Target: Helix-turn-helix type 11 domain-containing protein

Target sequence: MNIVDYIPVGYQNAVTRKQLCILTGLSDRKVRDLIADARRETPIINQQDSKGYYIPDTGSIIDMCALRRYVKQEEHRLKSIGWSLKAARRAAGDE

Starting nanobody, numbered sequentially along the chain: QVQLQESGGGLVQPGGSLRLSCAASGTDISINVMGWYRQAPGKERELVASISKDGSTKYAESVEGRFTISRDNVKNTLYLQMNSLKPEDTAMYYCRDIKSGSWGQGTQVTVSS

All structures and binding effects here are model predictions, not experimental findings.

## Design 1: CDR3

R96G/I98V shortens two binder side chains: Arg96 grazes the target's Asn13 and Val15, and Ile98 rests against its Tyr6 and Leu23. The pair is predicted to diminish binding. No reliable pose emerges; the smaller residues may leave this surface underfilled.

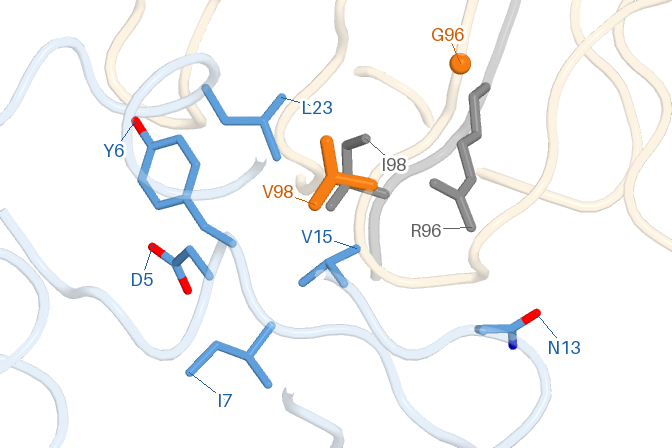
R96G/I98V near target Tyr6, Asn13, Val15 and Leu23, with old side chains gray, new ones orange and target residues blue. The close-ups each come from a single predicted structure, whose polar contacts are dashed; the text goes by what most predictions agree on, which may be fewer bonds.

## Design 2: CDR1 and CDR2

I31L/D54H changes binder residues that make no steady contact with the target. The mutations are predicted to be harmless, with no clear gain, and are not kept. Neither new residue engages the target, which probably explains the tie.

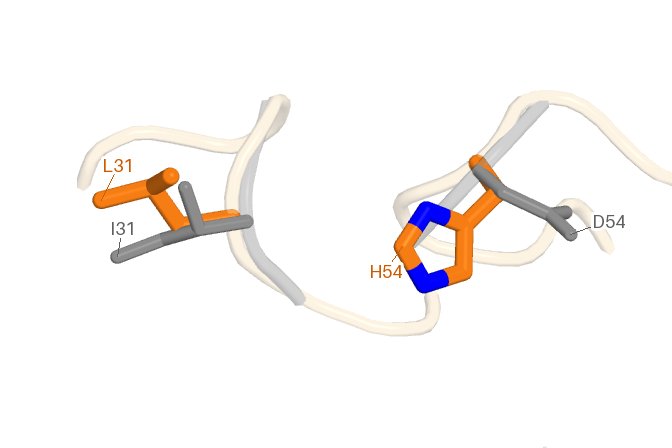
I31L/D54H, with no target residue close enough to draw.

## Design 3: CDR2 and CDR3

S50H/S52L/K58Y/K99Y introduces larger or more hydrophobic side chains. Binder Ser50 hydrogen-bonds to the backbone of target Leu23, Ser52 brushes target Tyr6, and Lys58 lies against target Thr24 and Gly25. Binder Lys99 hydrogen-bonds to the backbone of target Val4 and Ile7, while its own backbone pairs with target Val9.

This design is predicted to bind much more weakly. Its placement is uncertain, but lost backbone hydrogen bonds are a plausible cause.

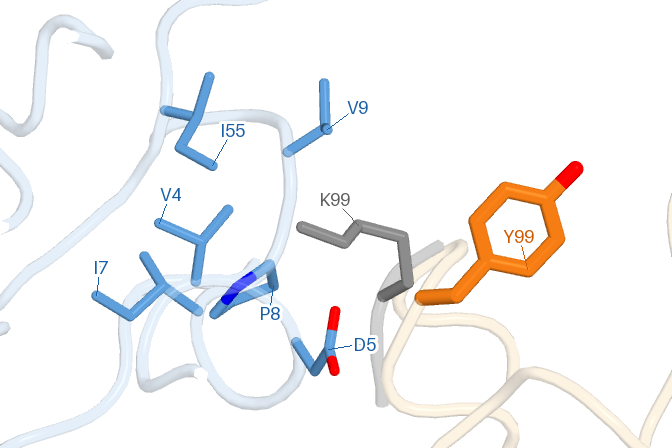
K99Y, overlaid on the parent pose, near target Val4, Ile7 and Val9.

## Design 4: Positions 52, 58, 99 and 101

S52F/K58T/K99G/G101E again replaces binder Ser52, Lys58 and Lys99, along with Gly101, which skims target Asn13. It ranks far lower than the parent sequence and has no dependable pose. Glycine cannot reach the target backbone as Lys99 does, though any of the mutations could contribute.

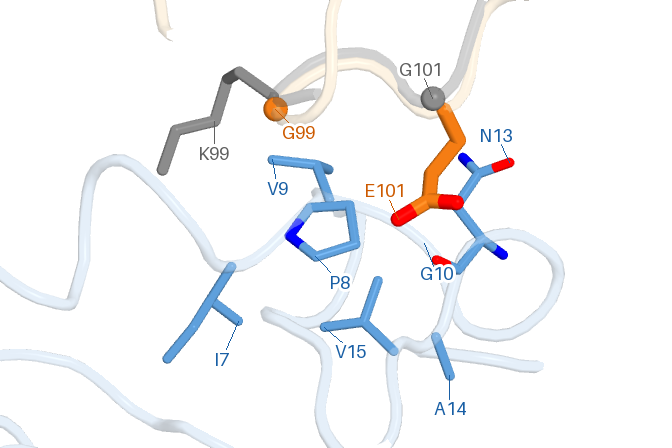
K99G/G101E, overlaid on the parent pose, near target Ile7, Val9 and Asn13.

## Design 5: Positions 50, 99 and 101

S50I/K99M/G101L puts hydrophobic residues at the binder's backbone-binding Ser50 and Lys99 and at its peripheral Gly101. The set is predicted to be very harmful, and the binding mode is unresolved. Methionine approaches lysine in length but lacks its amine, so reach alone may not suffice.

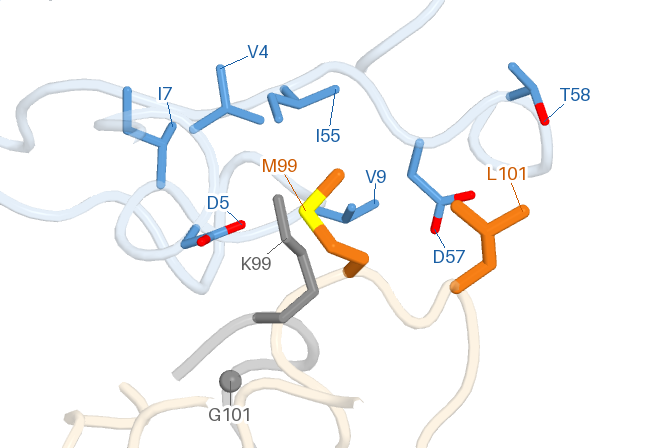
K99M/G101L near target Val4, Ile7 and Val9.

## Design 6: Positions 33, 58 and 98

V33H/K58T/I98Y alters binder Val33, which sits against target Asp5 and Tyr6, Lys58 beside target Gly25, and Ile98 on target Tyr6 and Leu23. It is predicted to diminish binding sharply. No trustworthy pose results; rings at 33 and 98 may crowd the target's Tyr6.

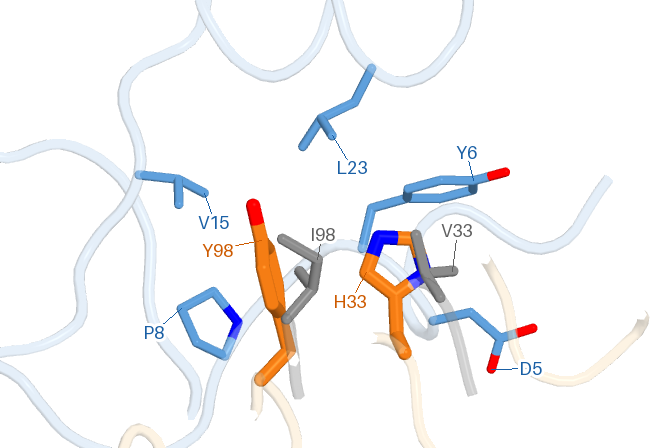
V33H/I98Y near target Asp5, Tyr6 and Leu23.

## Design 7: Positions 98 to 100

I98F/K99W/S100V replaces the binder's Ile98, its backbone-binding Lys99, and Ser100, whose main chain hydrogen-bonds to target Asn13. The design ranks far lower and cannot be placed with confidence. Adjacent aromatics may be too bulky here, and tryptophan is a poor substitute for lysine's flexible, charged tip.

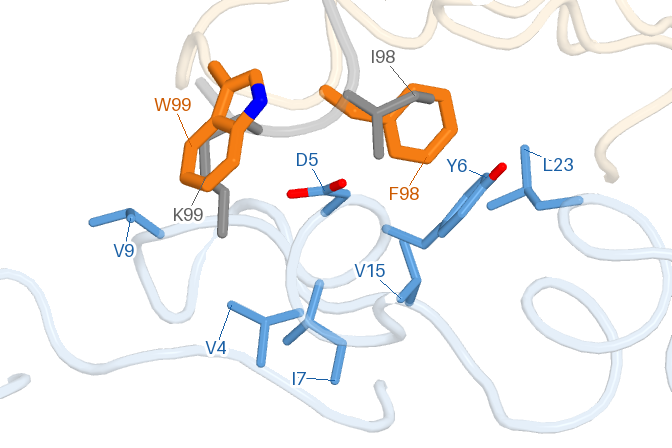
I98F/K99W near target Val4, Tyr6, Ile7 and Leu23.

## Design 8: Positions 50, 52 and 101

S50A/S52Y/G101T changes binder Ser50, bonded to target Leu23, and Ser52 and Gly101, which lightly touch target Tyr6 and Asn13 respectively. It is predicted to bind more weakly. The pose is uncertain, though losing the Ser50 hydroxyl or crowding target Tyr6 could account for the drop.

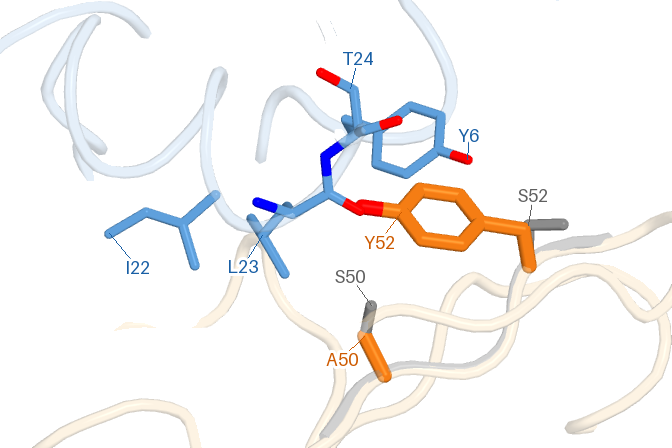
S50A/S52Y, overlaid on the parent pose, near target Tyr6 and Leu23.

## Design 9: CDR2

S52N/S56T/K58N changes binder Ser52 at the edge of target Tyr6, Ser56 with no steady contact, and Lys58 on target Thr24 and Gly25. The combination is predicted to boost binding greatly and becomes the parent sequence.

Binder Asn52 now packs against and hydrogen-bonds to target Tyr6, and Asn58 bonds to the backbone of target Leu23; Thr56 stays uninvolved. In the binder framework, Tyr37 gains a hydrogen bond to target Gln19, and both Tyr37 and Leu47 pack against that residue. Short amides probably suit the target's tyrosine hydroxyl and the exposed backbone at its helix end, although their separate contributions are unknown.

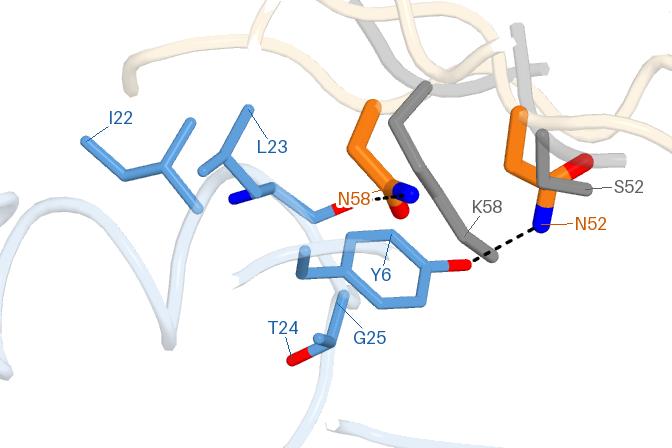
S52N/K58N near target Tyr6, Leu23, Thr24 and Gly25.

## Design 10: All three CDRs

I31A/N32H/D54R/S100T changes three binder residues with no steady target contact, plus Ser100, bonded through its backbone to target Asn13. The set is predicted to be helpful and is carried forward as the parent sequence.

Thr100 keeps that bond, and the other new residues remain off the interface. Elsewhere, binder Asn58 adds packing on target Leu23 and a bond to the target's Thr24 backbone, and binder Lys99 settles against target Asp5. Binder Tyr37 loses its packing on target Gln19. The benefit may be indirect, through loop shape.

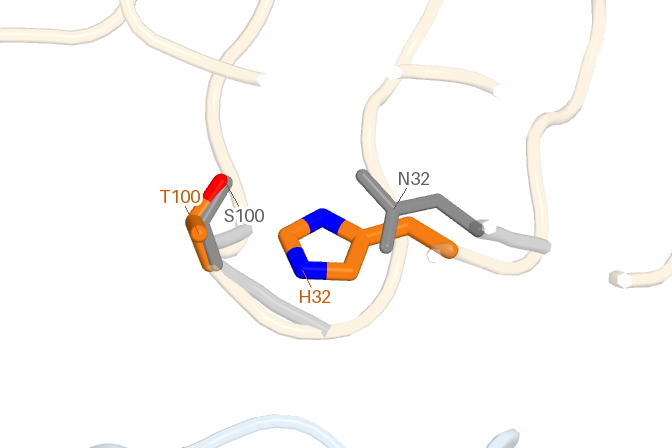
N32H/S100T, with no target residue close enough to draw.

## Design 11: Positions 33, 58 and 99

V33W/N58F/K99Y places aromatics at binder Val33, next to target Asp5 and Tyr6, and at Asn58 and Lys99, both bonded to target backbone. It is predicted to bind far more weakly, with no convincing pose. Added bulk and lost hydrogen bonds are both likely costs.

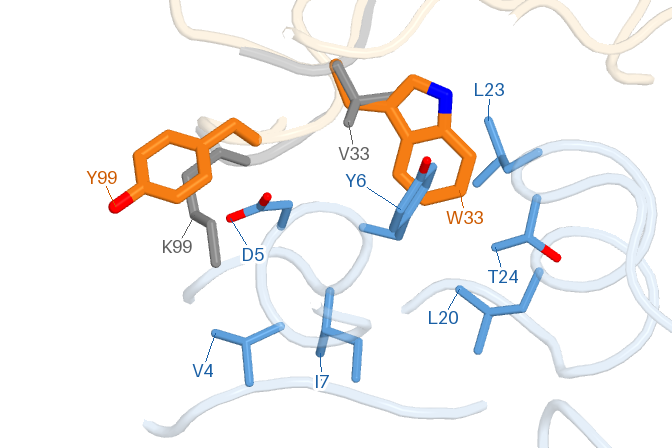
V33W/K99Y, overlaid on the parent pose, near target Val4, Asp5, Tyr6 and Ile7.

## Design 12: Positions 52, 58, 59 and 99

N52G/N58D/Y59N/K99G replaces binder Asn52, bonded to target Tyr6, the backbone-binding Asn58 and Lys99, and Tyr59, which grazes target Ile22. The design ranks much lower and yields no reliable complex. The glycines remove hydrogen-bonding side chains, and aspartate, though shaped like asparagine, cannot normally donate to backbone carbonyls.

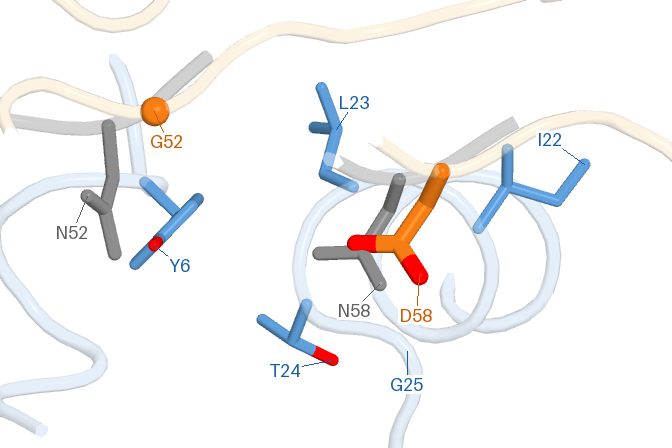
N52G/N58D near target Tyr6, Leu23 and Thr24.

## Design 13: Positions 33, 50 and 58

V33L/S50I/N58V enlarges binder Val33 beside target Tyr6 and replaces Ser50 and Asn58, which both bond to the target's Leu23 backbone. This is predicted to be strongly harmful, and the pose is unresolved. Although target Leu23 is hydrophobic, its backbone probably needs polar partners.

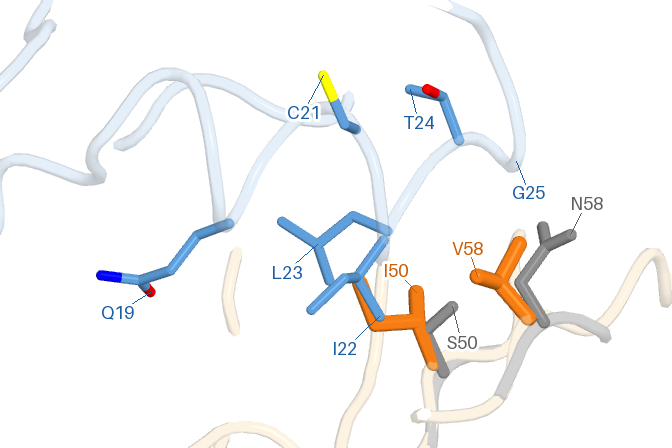
S50I/N58V, overlaid on the parent pose, near target Ile22, Leu23 and Thr24.

## Design 14: Positions 50, 52, 58 and 96

S50A/N52F/N58K/R96S changes the binder residues bonded to target Tyr6, Leu23 and Thr24, plus Arg96, which by now bonds to the backbone of target Asn13. It is predicted to diminish binding greatly. With no dependable pose, the cause is uncertain, but every mutation replaces a hydrogen-bonding side chain.

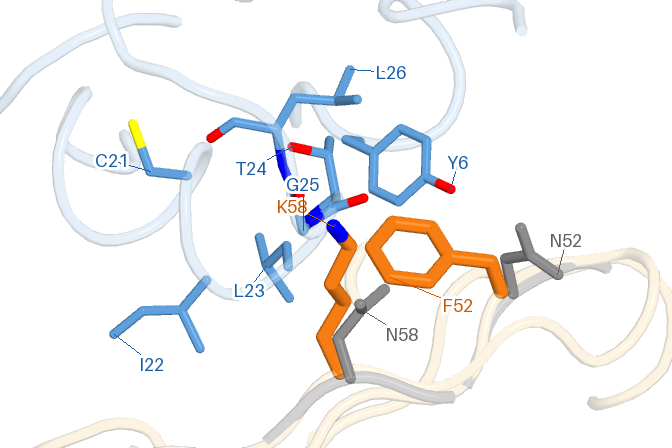
N52F/N58K, overlaid on the parent pose, near target Tyr6, Leu23 and Thr24.

## Design 15: Positions 52, 58, 59 and 98

N52S/N58R/Y59E/I98L replaces the binder's Asn52 on target Tyr6, Asn58 at the target's helix end, Tyr59 near target Ile22, and Ile98 on target Tyr6 and Leu23. It ranks far below the parent sequence.

Binder Ser52 only brushes target Tyr6, and Arg58 lies on target Thr24 and Gly25 without hydrogen bonds, much as in the starting design. Binder Leu98 retains only target Leu23, and Glu59 has no steady contact. Binder Ser50 loses its hold on target Leu23, and Tyr37 its bond to target Gln19. This suggests that the asparagines help seat neighboring residues, though the other mutations may share the blame.

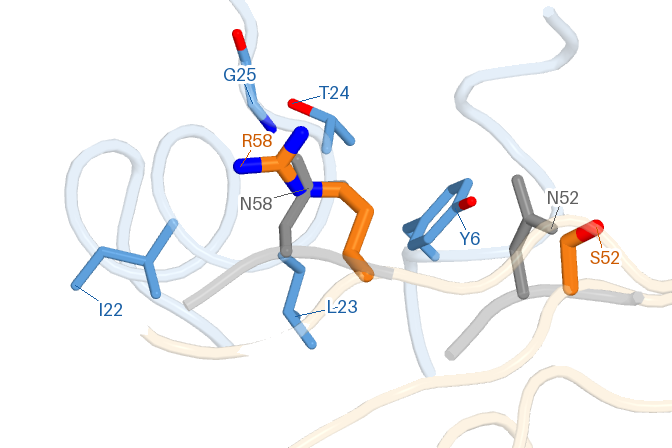
N52S/N58R near target Tyr6, Leu23, Thr24 and Gly25.

## Design 16: Positions 28 and 59

D28P/Y59F changes binder Asp28, which has no steady target contact, and Tyr59, which skims target Ile22. The design is predicted to bind more tightly and becomes the parent sequence. Pro28 stays off the interface and Phe59 still only skims target Ile22, so contacts do not explain the gain; proline might stiffen CDR1.

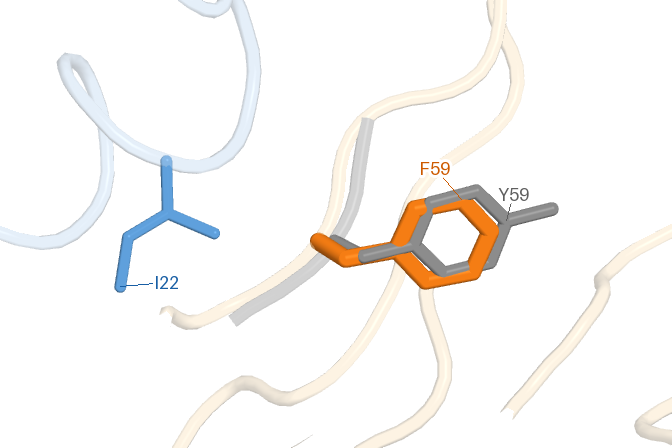
Y59F beside target Ile22.

## Design 17: Positions 50, 52 and 58

S50M/N52V/N58L makes hydrophobic the binder's CDR2 residues that bond to target Tyr6, Leu23 and Thr24. It is predicted to bind much more weakly and has no reliable pose. Extra hydrophobic surface apparently cannot replace those hydrogen bonds.

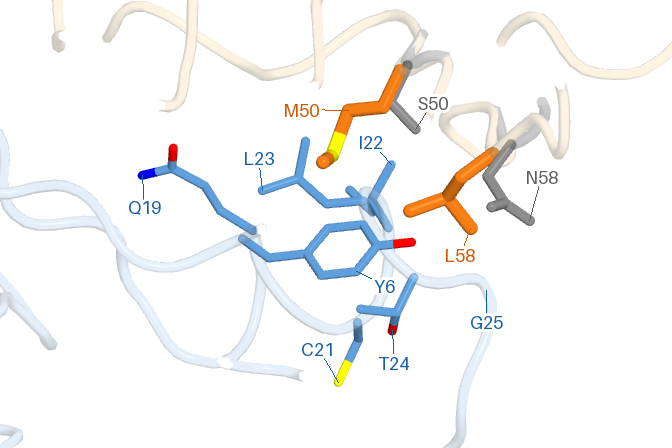
S50M/N58L, overlaid on the parent pose, near target Tyr6, Leu23 and Thr24.

## What the target wants from a binder

Design 16 is the best overall, ranking far above the start with a confidently predicted interface. It carries D28P/I31A/N32H/S52N/D54R/S56T/K58N/Y59F/S100T.

Final sequence: QVQLQESGGGLVQPGGSLRLSCAASGTPISAHVMGWYRQAPGKERELVASINKRGTTNFAESVEGRFTISRDNVKNTLYLQMNSLKPEDTAMYYCRDIKTGSWGQGTQVTVSS

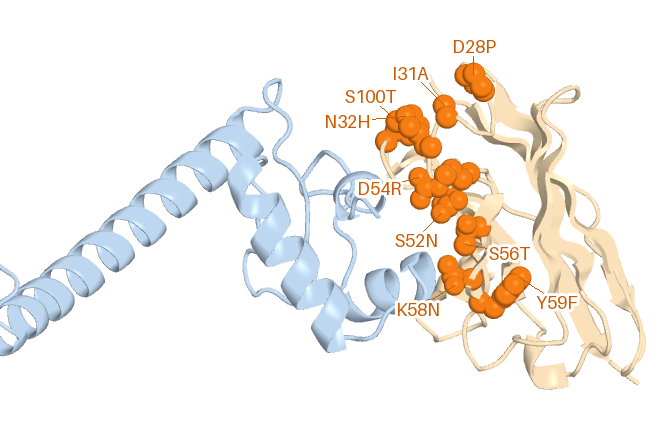
The final complex, with the target pale blue, the binder pale orange and side chains that differ from the start as orange spheres.

The predictions favor compact hydrophobic residues on the target's helical faces: binder Val33 and Ile98 at target Tyr6, and Ile98 and Leu47 at target Leu23. Around these, they favor small polar CDR2 side chains, with Asn52 bonding to target Tyr6, and Ser50 and Asn58 to the backbone where the target's Leu23 helix ends.

In CDR3, the favored arrangement has Lys99 reaching the backbone of target Val4 and Ile7 and pairing with target Val9, while Arg96 and the Thr100 backbone hold target Asn13. Binder Lys53 adds a salt bridge to target Asp5, and Tyr37 a hydrogen bond to target Gln19; neither was mutated.

The predictions argue against bulky rings at binder positions 33, 52 and 98, hydrophobic residues at 50, 52 and 58, long basic side chains at 58, and replacing Lys99. Because every design combines mutations, these are trends across designs rather than isolated effects.